The target is a bacterial protein containing a HicB-like antitoxin domain, of the kind found in toxin-antitoxin systems. The binder, an antibody Fv, sits on a site made of several strands, their acidic loops and a neighbouring helix. Every structure and binding outcome described here is computed, not measured.

Target sequence: MSYKIDVVIEKDADGYYAYCPALKGCQTQGDTLEEVQANIKEAIELYLSTLSEEEKQALQKQEVLTMTLEMQVA

Starting binder: VH: QVQLVQSGAEVKKPGASVKVSCKGSGYDFTRDFMHWVRQAPGQRLEWIGEIYPSHENTRYNQKFKGRVTLTVDISASTAYMELSSLRSEDTAVYYCARGRRYLKAFDIWGQGTLVTVSS VL: DVVMTQSPLSLPVTPGEPASISCRSSQSIDPSRTYIILNWYLQKPGQSPQLLIYGVSNRFSGVPDRFSGSGSGTDFTLKISRVEAEDVGVYYCMQLSVGTNTFGQGTKVEIK

Backbone model:
């Protein structure tokens, strides 16, 4: 019963913000990368604990794909 | 100066909805969480939920999930809380509060909006 | 949810004397492993809450140095070294975490 959950981590002047595109409302923050990684893992565990078995199964069938595009703008 | 200014008091009947606004000024509205907290007469403060404006990502106290919706209008620097299916127990002062990321605390609070639900 | 329990709930004080407010969490607050923050707020009569202490022990800007916070694990304390008349109101501890954020019941501090 392992789940693969995609996480997006953003760093700015105020530290780190992390969220899960597939889990609406699963978000957190931290002062260091290590802190926000630990925090989002805990947030995901809590989030999954609130889901029904049907919701968890639907989650396992979903894919989240990311890509980076370099764009030139005026 | 940083301010949060809320809309005025509301009187509603059971079963109705209410939408409270919170206009922020004096800071970058997109960089900090906006939280909503209520206080029924003589009761403790109760956290309702949060929104991160830049992503419009919301998280709710499970007690209110299904009845509360948090939104923002970034161009107006305004957050909204809508609470539906009102009951008399929802009579409270509703506060918005800025969740300052580097403090991890609510450092600026709105003045509060009294919502009265009566039959 | 993490339950925050304050004691005492009512604290009559004499001006100039110390005051101490306890806050206990139902789960351990361990900043090295979990994003759980413990903050203190004061709600003066007829006003919105205001931040006093963030991150257990850090005084917010403009808060007098007679206020101090301490604690770890499940037990936290707010101390006022010498209570002044302007300190009356209800004091709340609050935890901010990845789950539901919760407040204590409040401690009403009043001049006797």
């Amino acid at each position: 019963m392992s789940y693969k959950i995609d996480v997006v981590i953003e760093k700015d002047a105020d530290g780190y913000y992390a969220y899960c595109p597939a889990l609406k409302g699963c978000q957190t923050q931290g002062d260091t990368l290590e802190e926000v990684q630990a925090n989002i893992k805990e947030a995901i565990e809590l989030y999954l604990s609130t889901l029904s078995e049907e919701e968890k199964q639907a989650l396992q069938k979903q894919e989240v794909l990311t890509m980076t595009l370099e764009m030139q703008v005026a | 100066q940083v301010q949060l200014v809320q809309s005025g008091a509301e009187v509603k009947k059971p079963g109705a909805s209410v939408k409270v606004s919170c206009k922020g000024s004096g800071y970058d509205f997109t960089r900090d969480f906006m939280h909503w907290v209520r206080q029924a007469p003589g009761q403790r403060l109760e956290w309702i939920g949060e929104i991160y404006p830049s992503h419009e990502n919301t998280r709710y106290n499970q007690k209110f999930k299904g009845r509360v919706t948090l939104t923002v209008d970034i161009s107006a620097s305004t957050a909204y809380m809508e609470l539906s299916s009102l009951r008399s127990e929802d009579t409270a002062v509703y506060y918005c509060a800025r969740g300052r990321r580097y403090l991890k605390a609510f450092d600026i609070w709105g003045q509060g909006t009294l919502v009265t639900v009566s039959s | 949810d993490v339950v925050m329990t304050q004691s005492p709930l009512s604290l009559p004080v004499t001006p100039g004397e110390p005051a101490s407010i306890s806050c206990r969490s139902s789960q351990s607050i361990d900043p090295s492993r979990t994003y759980i923050i413990l903050n203190w707020y004061l709600q003066k009569p007829g006003q919105s809450p205001q931040l006093l202490i963030y991150g257990v022990s850090n005084r917010f800007s403009g808060v007098p140095d007679r206020f101090s916070g301490s604690g770890s694990g499940t037990d936290f304390t707010l101390k006022i070294s010498r209570v002044e008349a302007e300190d009356v109101g209800v004091y709340y501890c609050m935890q901010l975490s990845v789950g539901t954020n919760t407040f204590g019941q409040g401690t009403k501090v009043e001049i006797k």

Binder residues are marked HC (heavy chain) or LC (light chain), and unmarked residues are the target's. Numbering is sequential along each chain, not by an antibody scheme. Each design is made from, and compared with, the best one so far, called the parent.

## Design 1: HC R100→E and LC Y35→F

HC R100, in CDR-H3, only grazes D14. LC Y35, in CDR-L1, hydrogen-bonds to Q29 and rests against Q29 and N39. Relative to the parent, the double variant is predicted to bind about the same, so neither substitution is kept.

HC E100 has no stable contact, and HC D32 is no longer close to the like-charged D14. LC F35 loses the bond to Q29 but keeps the packing, and its backbone bonds to N39. The tyrosine hydroxyl may be dispensable, although paired substitutions can mask each other.

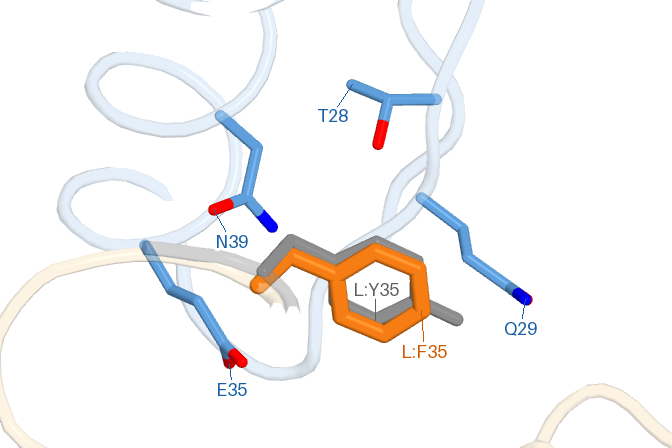
LC Y35→F beside target T28, Q29, E35 and N39, with the old side chain gray, the new one orange and the target's residues blue. The close-ups each come from a single predicted structure, whose polar contacts are dashed; the text counts only contacts that most of the models share.

## Design 2: LC T34→K

LC T34, in CDR-L1, has no lasting contact with the target. What this substitution does, in the prediction, is leave binding about as it was. The lysine just brushes E35, probably too loosely for the opposite charges to help. The parent stays.

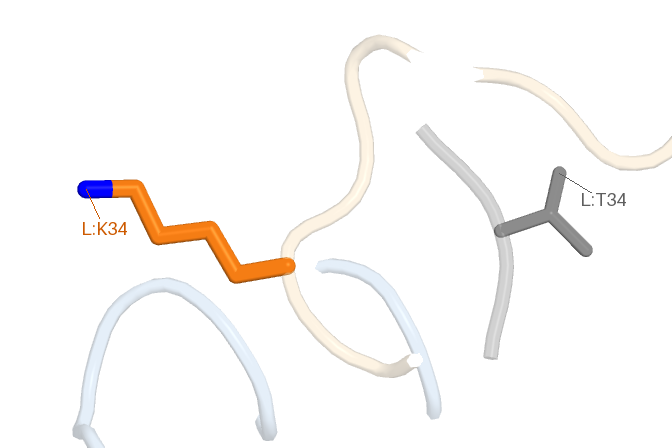
LC T34→K, with the old binder laid onto the new pose and no target residue near enough to draw.

## Design 3: LC G99→L

LC G99, in CDR-L3, lightly touches L46 on the helix. The leucine variant is expected to bind less strongly and is dropped. It cannot be placed reliably on the target, so its contacts are unknown. The loop may need glycine's small size or backbone freedom.

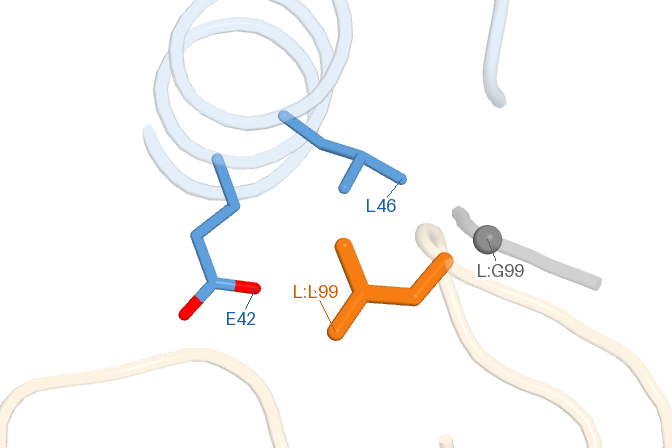
LC G99→L with target E42 and L46.

## Design 4: HC R101→L and LC Y35→Q

HC R101, in CDR-H3, forms a salt bridge with D12 and lies against D14 and Q29, while LC Y35 contacts Q29 and N39. If you make both substitutions, predicted binding goes down, and the parent stands.

No dependable pose emerges. Removing either a positive charge beside an acidic loop or a well-packed ring could be costly, and this design cannot separate the two.

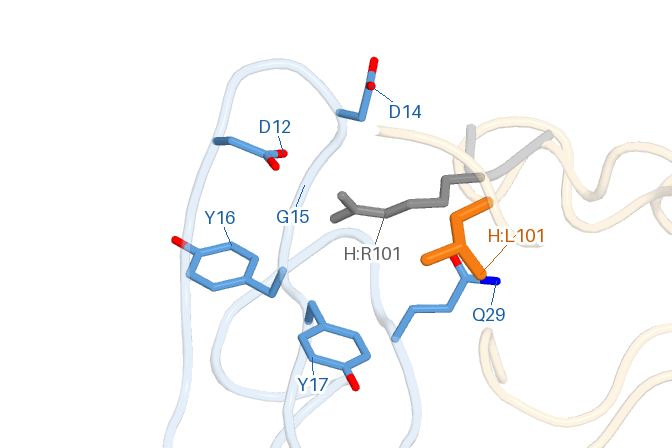
HC R101→L, laid onto the earlier design's pose, near target D12, D14, Y17 and Q29.

## Design 5: HC R101→T and LC R33→K

The arginine that pairs with D12 is replaced again, now alongside LC R33, a CDR-L1 residue that skims A38 and E42. The modelled interface is likely worse than the parent's, and both substitutions are discarded.

The pose is again uncertain. Because LC R33→K preserves the charge at a marginal contact, the loss of HC R101 is the likelier cause, though it is not tested alone.

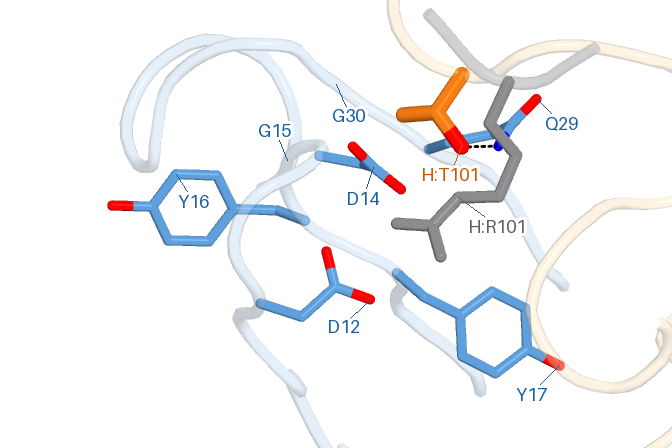
HC R101→T among target D12, D14, Y17 and Q29.

## Design 6: HC R31→W and HC H55→K

HC R31, in CDR-H1, makes salt bridges with D12 and D14. HC H55, in CDR-H2, hydrogen-bonds to E10 and nestles against Y17 and Y19. Against the parent, this variant loses on predicted affinity and is set aside.

Its placement is too doubtful to reveal new contacts. Tryptophan cannot form salt bridges, and lysine lacks a flat ring to set against the tyrosines, so either substitution might be responsible.

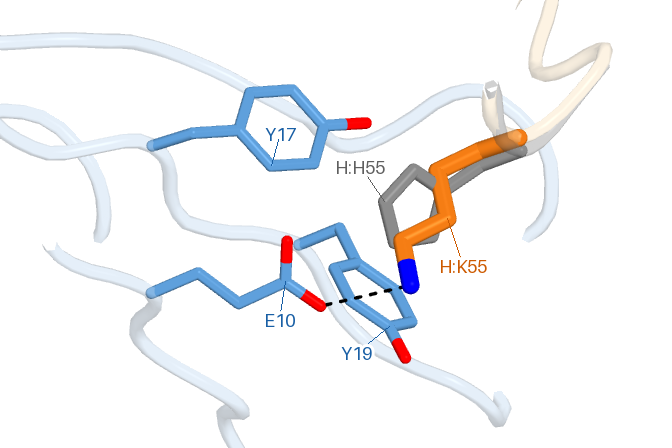
HC H55→K with target E10, Y17 and Y19.

## Design 7: LC V98→N

LC V98, in CDR-L3, leans on the helix at N39, E42 and A43. Relative to the parent, the asparagine variant is predicted to bind better, and it becomes the new parent.

LC N98 still touches A43 and adds hydrogen bonds to T28, E42 and the backbone of N39. The backbone of LC Y35 also gains a bond to E42. Asparagine is close to valine in size, and its amide probably satisfies polar groups that valine could only cover.

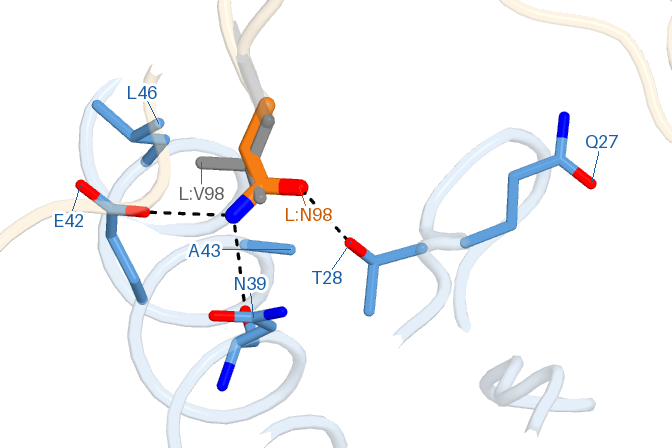
LC V98→N near target T28, N39, E42 and A43.

## Design 8: HC S54→K and LC T34→S

HC S54, in CDR-H2, makes no consistent contact, while LC T34 rests on E42 in the current parent. What this pair does is boost predicted binding, and both substitutions are carried forward.

HC K54 reaches E10 to form a salt bridge, and LC S34 hydrogen-bonds to E42. HC H55 also gains packing against E10, as does LC Y35 against Q29. A long cationic side chain and a small hydroxyl both plausibly suit these glutamates, but their shares of the gain are unknown.

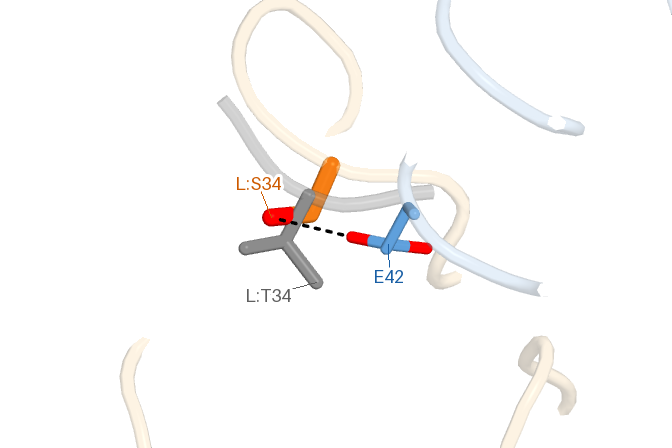
LC T34→S beside target E42.

## Design 9: LC Y35→N

LC Y35 lies across Q29 and N39, bonding to Q29 through its side chain and to E42 through its backbone. The asparagine variant is expected to bind far less strongly, so tyrosine stays.

LC N35 touches and hydrogen-bonds to E42 but leaves Q29 and N39. The HC R100 salt bridge to D14, present in this parent, disappears, along with the bond from LC S34 to E42. A short amide apparently cannot cover the surface that the ring does.

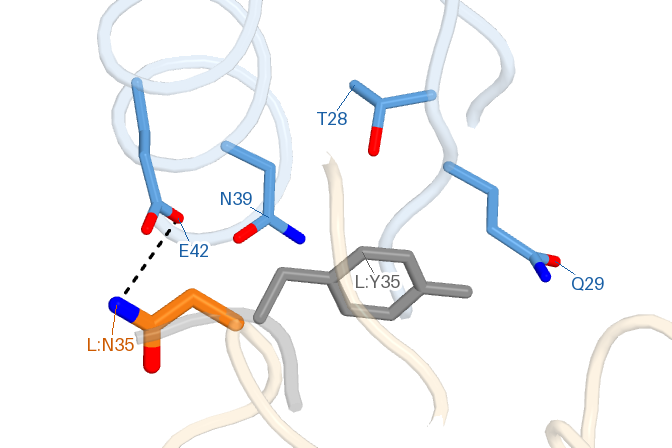
LC Y35→N with target T28, Q29, N39 and E42.

## Design 10: HC R100→S and HC Y102→K

Both positions lie in CDR-H3, where HC R100 pairs with D14 and HC Y102 has no steady partner on the target. If you make these two substitutions, computed binding goes up, giving a new parent.

HC S100 makes no stable contact, HC K102 only grazes D14, and HC K104 gains packing against Q29. These contacts do not readily explain an improvement, since a salt bridge is lost.

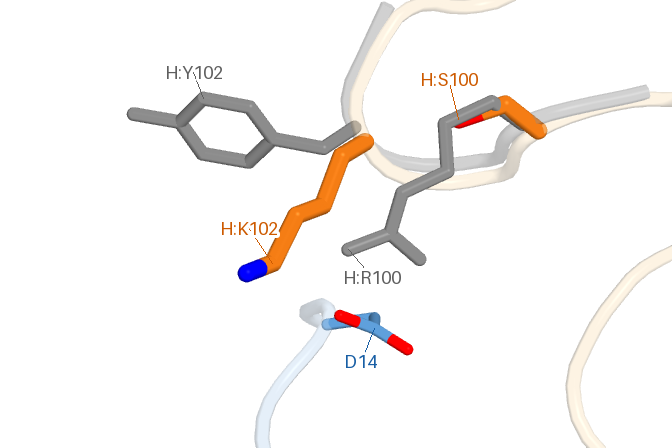
HC R100→S and HC Y102→K with target D14.

## Design 11: HC Y52→V and LC S34→G

HC Y52, in CDR-H2, sits against Y17, and LC S34 hydrogen-bonds to E42. The modelled interface is far worse than the parent's, and neither substitution is kept.

HC V52 still reaches Y17, whereas LC G34 merely brushes N39 and E42. Valine offers less surface than an aromatic ring, and glycine removes a hydroxyl and may loosen CDR-L1. Either or both could account for the drop.

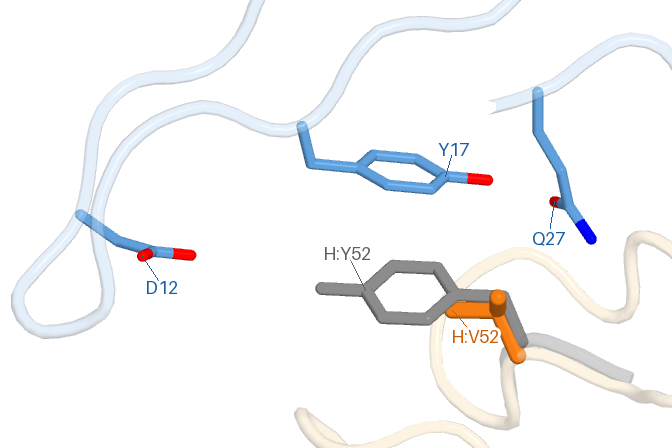
HC Y52→V near target D12, Y17 and Q27.

## Design 12: LC Y35→K

Lysine replaces the tyrosine that contacts Q29, N39 and E42. Against the parent, this variant loses on predicted affinity and is dropped. LC K35 forms a salt bridge with the target's E35 but gives up the tyrosine's contacts. An ion pair on a flexible side chain seems a poor trade for the ring's packing.

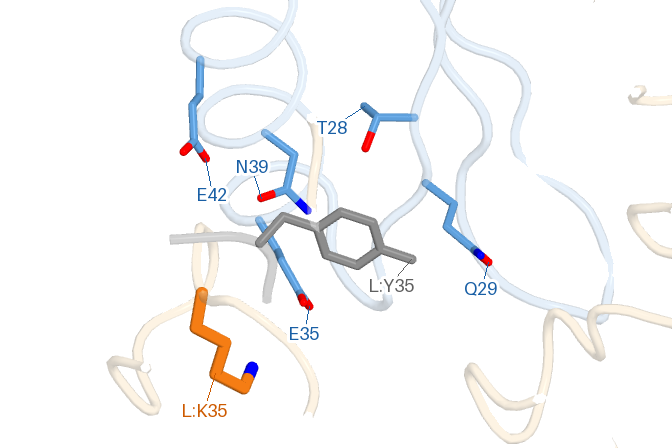
LC Y35→K with target Q29, E35, N39 and E42.

## Design 13: LC Y35→R and LC N98→M

LC Y35 covers Q29 and N39, while LC N98 bonds to T28, E42 and the backbone of N39. Relative to the parent, the double variant is predicted to bind worse, so the parent remains.

LC R35 only skims N39 and E42. LC M98 rests on N39, E42 and A43 without hydrogen bonds, much as valine did. HC F33 gains contact with Q29, but the bonds from HC E50 to Q27 and from LC S34 to E42 are lost. Given the earlier single substitutions, both changes plausibly contribute.

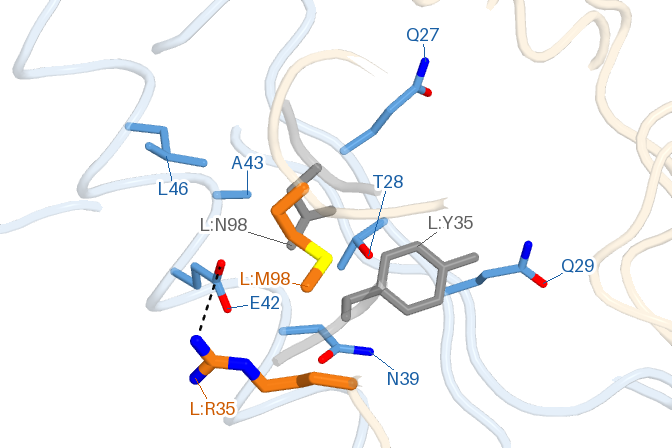
LC N98→M and LC Y35→R among target T28, Q29, N39, E42 and A43.

## Design 14: HC T58→A

HC T58, in CDR-H2, makes only glancing contact with K24, G25 and Q27. The effect of alanine is to raise predicted binding, and it is carried forward.

HC A58 touches the same residues just as lightly, but HC N57 gains a hydrogen bond to Q27 and HC R59 settles against G25. The bonds from HC E50 to Q27 and from LC S34 to E42 vanish, so neither appears essential. The benefit may be indirect, with a smaller side chain letting the loop seat differently.

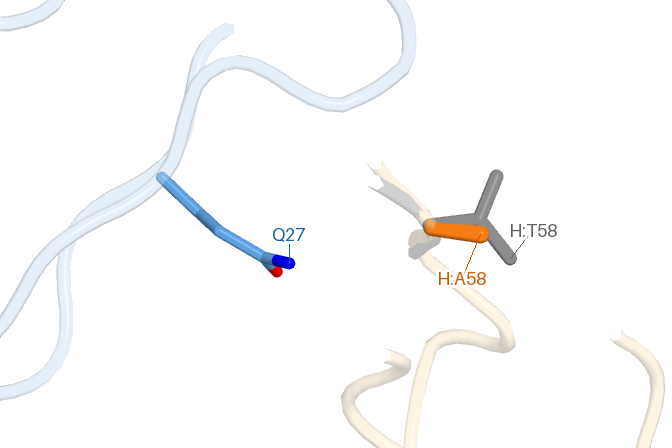
HC T58→A beside target Q27.

## Design 15: LC Y35→F

This substitution, now made alone, removes the hydroxyl that bonds to Q29 from the ring lying on Q29 and N39. The variant is expected to bind about as strongly as the parent, which is retained. LC F35 preserves the packing and the backbone bond to E42, suggesting that the ring matters more than its hydroxyl.

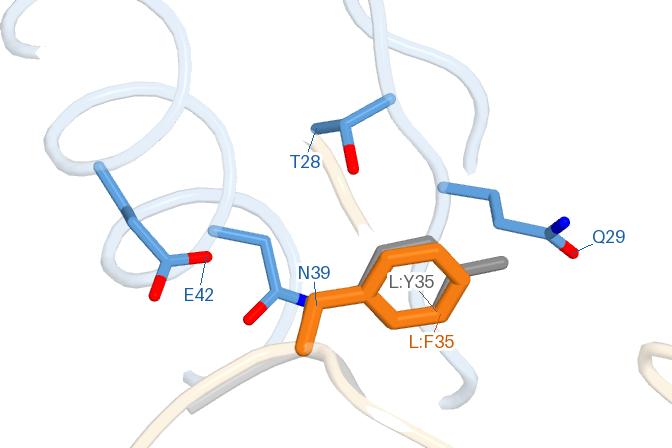
LC Y35→F with target T28, Q29, N39 and E42.

## The final binder and what the target favors

The best binder overall is design 14, which is predicted to bind far better than the start. It carries HC S54→K, HC T58→A, HC R100→S, HC Y102→K, LC T34→S and LC V98→N, and its interface is modelled with confidence.

Final binder: VH: QVQLVQSGAEVKKPGASVKVSCKGSGYDFTRDFMHWVRQAPGQRLEWIGEIYPKHENARYNQKFKGRVTLTVDISASTAYMELSSLRSEDTAVYYCARGSRKLKAFDIWGQGTLVTVSS VL: DVVMTQSPLSLPVTPGEPASISCRSSQSIDPSRSYIILNWYLQKPGQSPQLLIYGVSNRFSGVPDRFSGSGSGTDFTLKISRVEAEDVGVYYCMQLSNGTNTFGQGTKVEIK

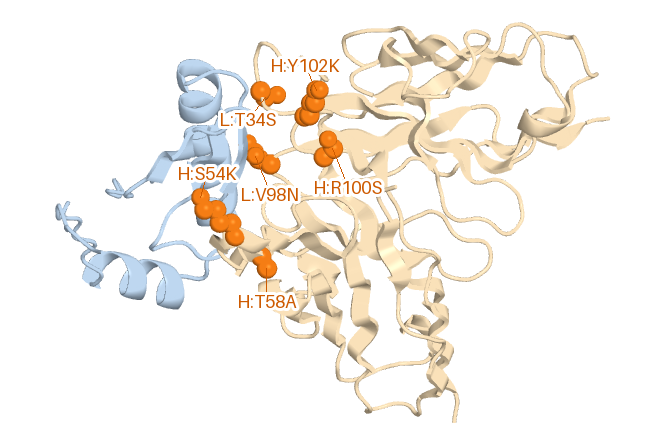
The whole final complex, with the target pale blue, the binder pale orange and the side chains that differ from the start as orange spheres.

The predictions favor positive side chains that reach the target's acidic residues: HC R31 at D14, HC K54 at E10, HC R101 at D12 and HC K104 at D31. Over the strands they favor rings, with HC F33, HC Y52 and HC H55 gathered around Y17, while HC N57 hydrogen-bonds to Y17, Q27 and the backbone of G25. These preferences rest on modelled contacts and paired substitutions. Single substitutions give firmer support for an aromatic ring at LC 35, a small hydrogen-bonding amide at LC 98, glycine over leucine at LC 99 and alanine over threonine at HC 58.

The predictions argue against trading the LC 35 ring for a polar or charged side chain, even one that forms a salt bridge, and against a hydrophobic residue at LC 98 or bulk at LC 99. With less certainty, they also discourage glycine at LC 34 and the removal of the arginines at HC 31 and HC 101 or the rings at HC 52 and HC 55.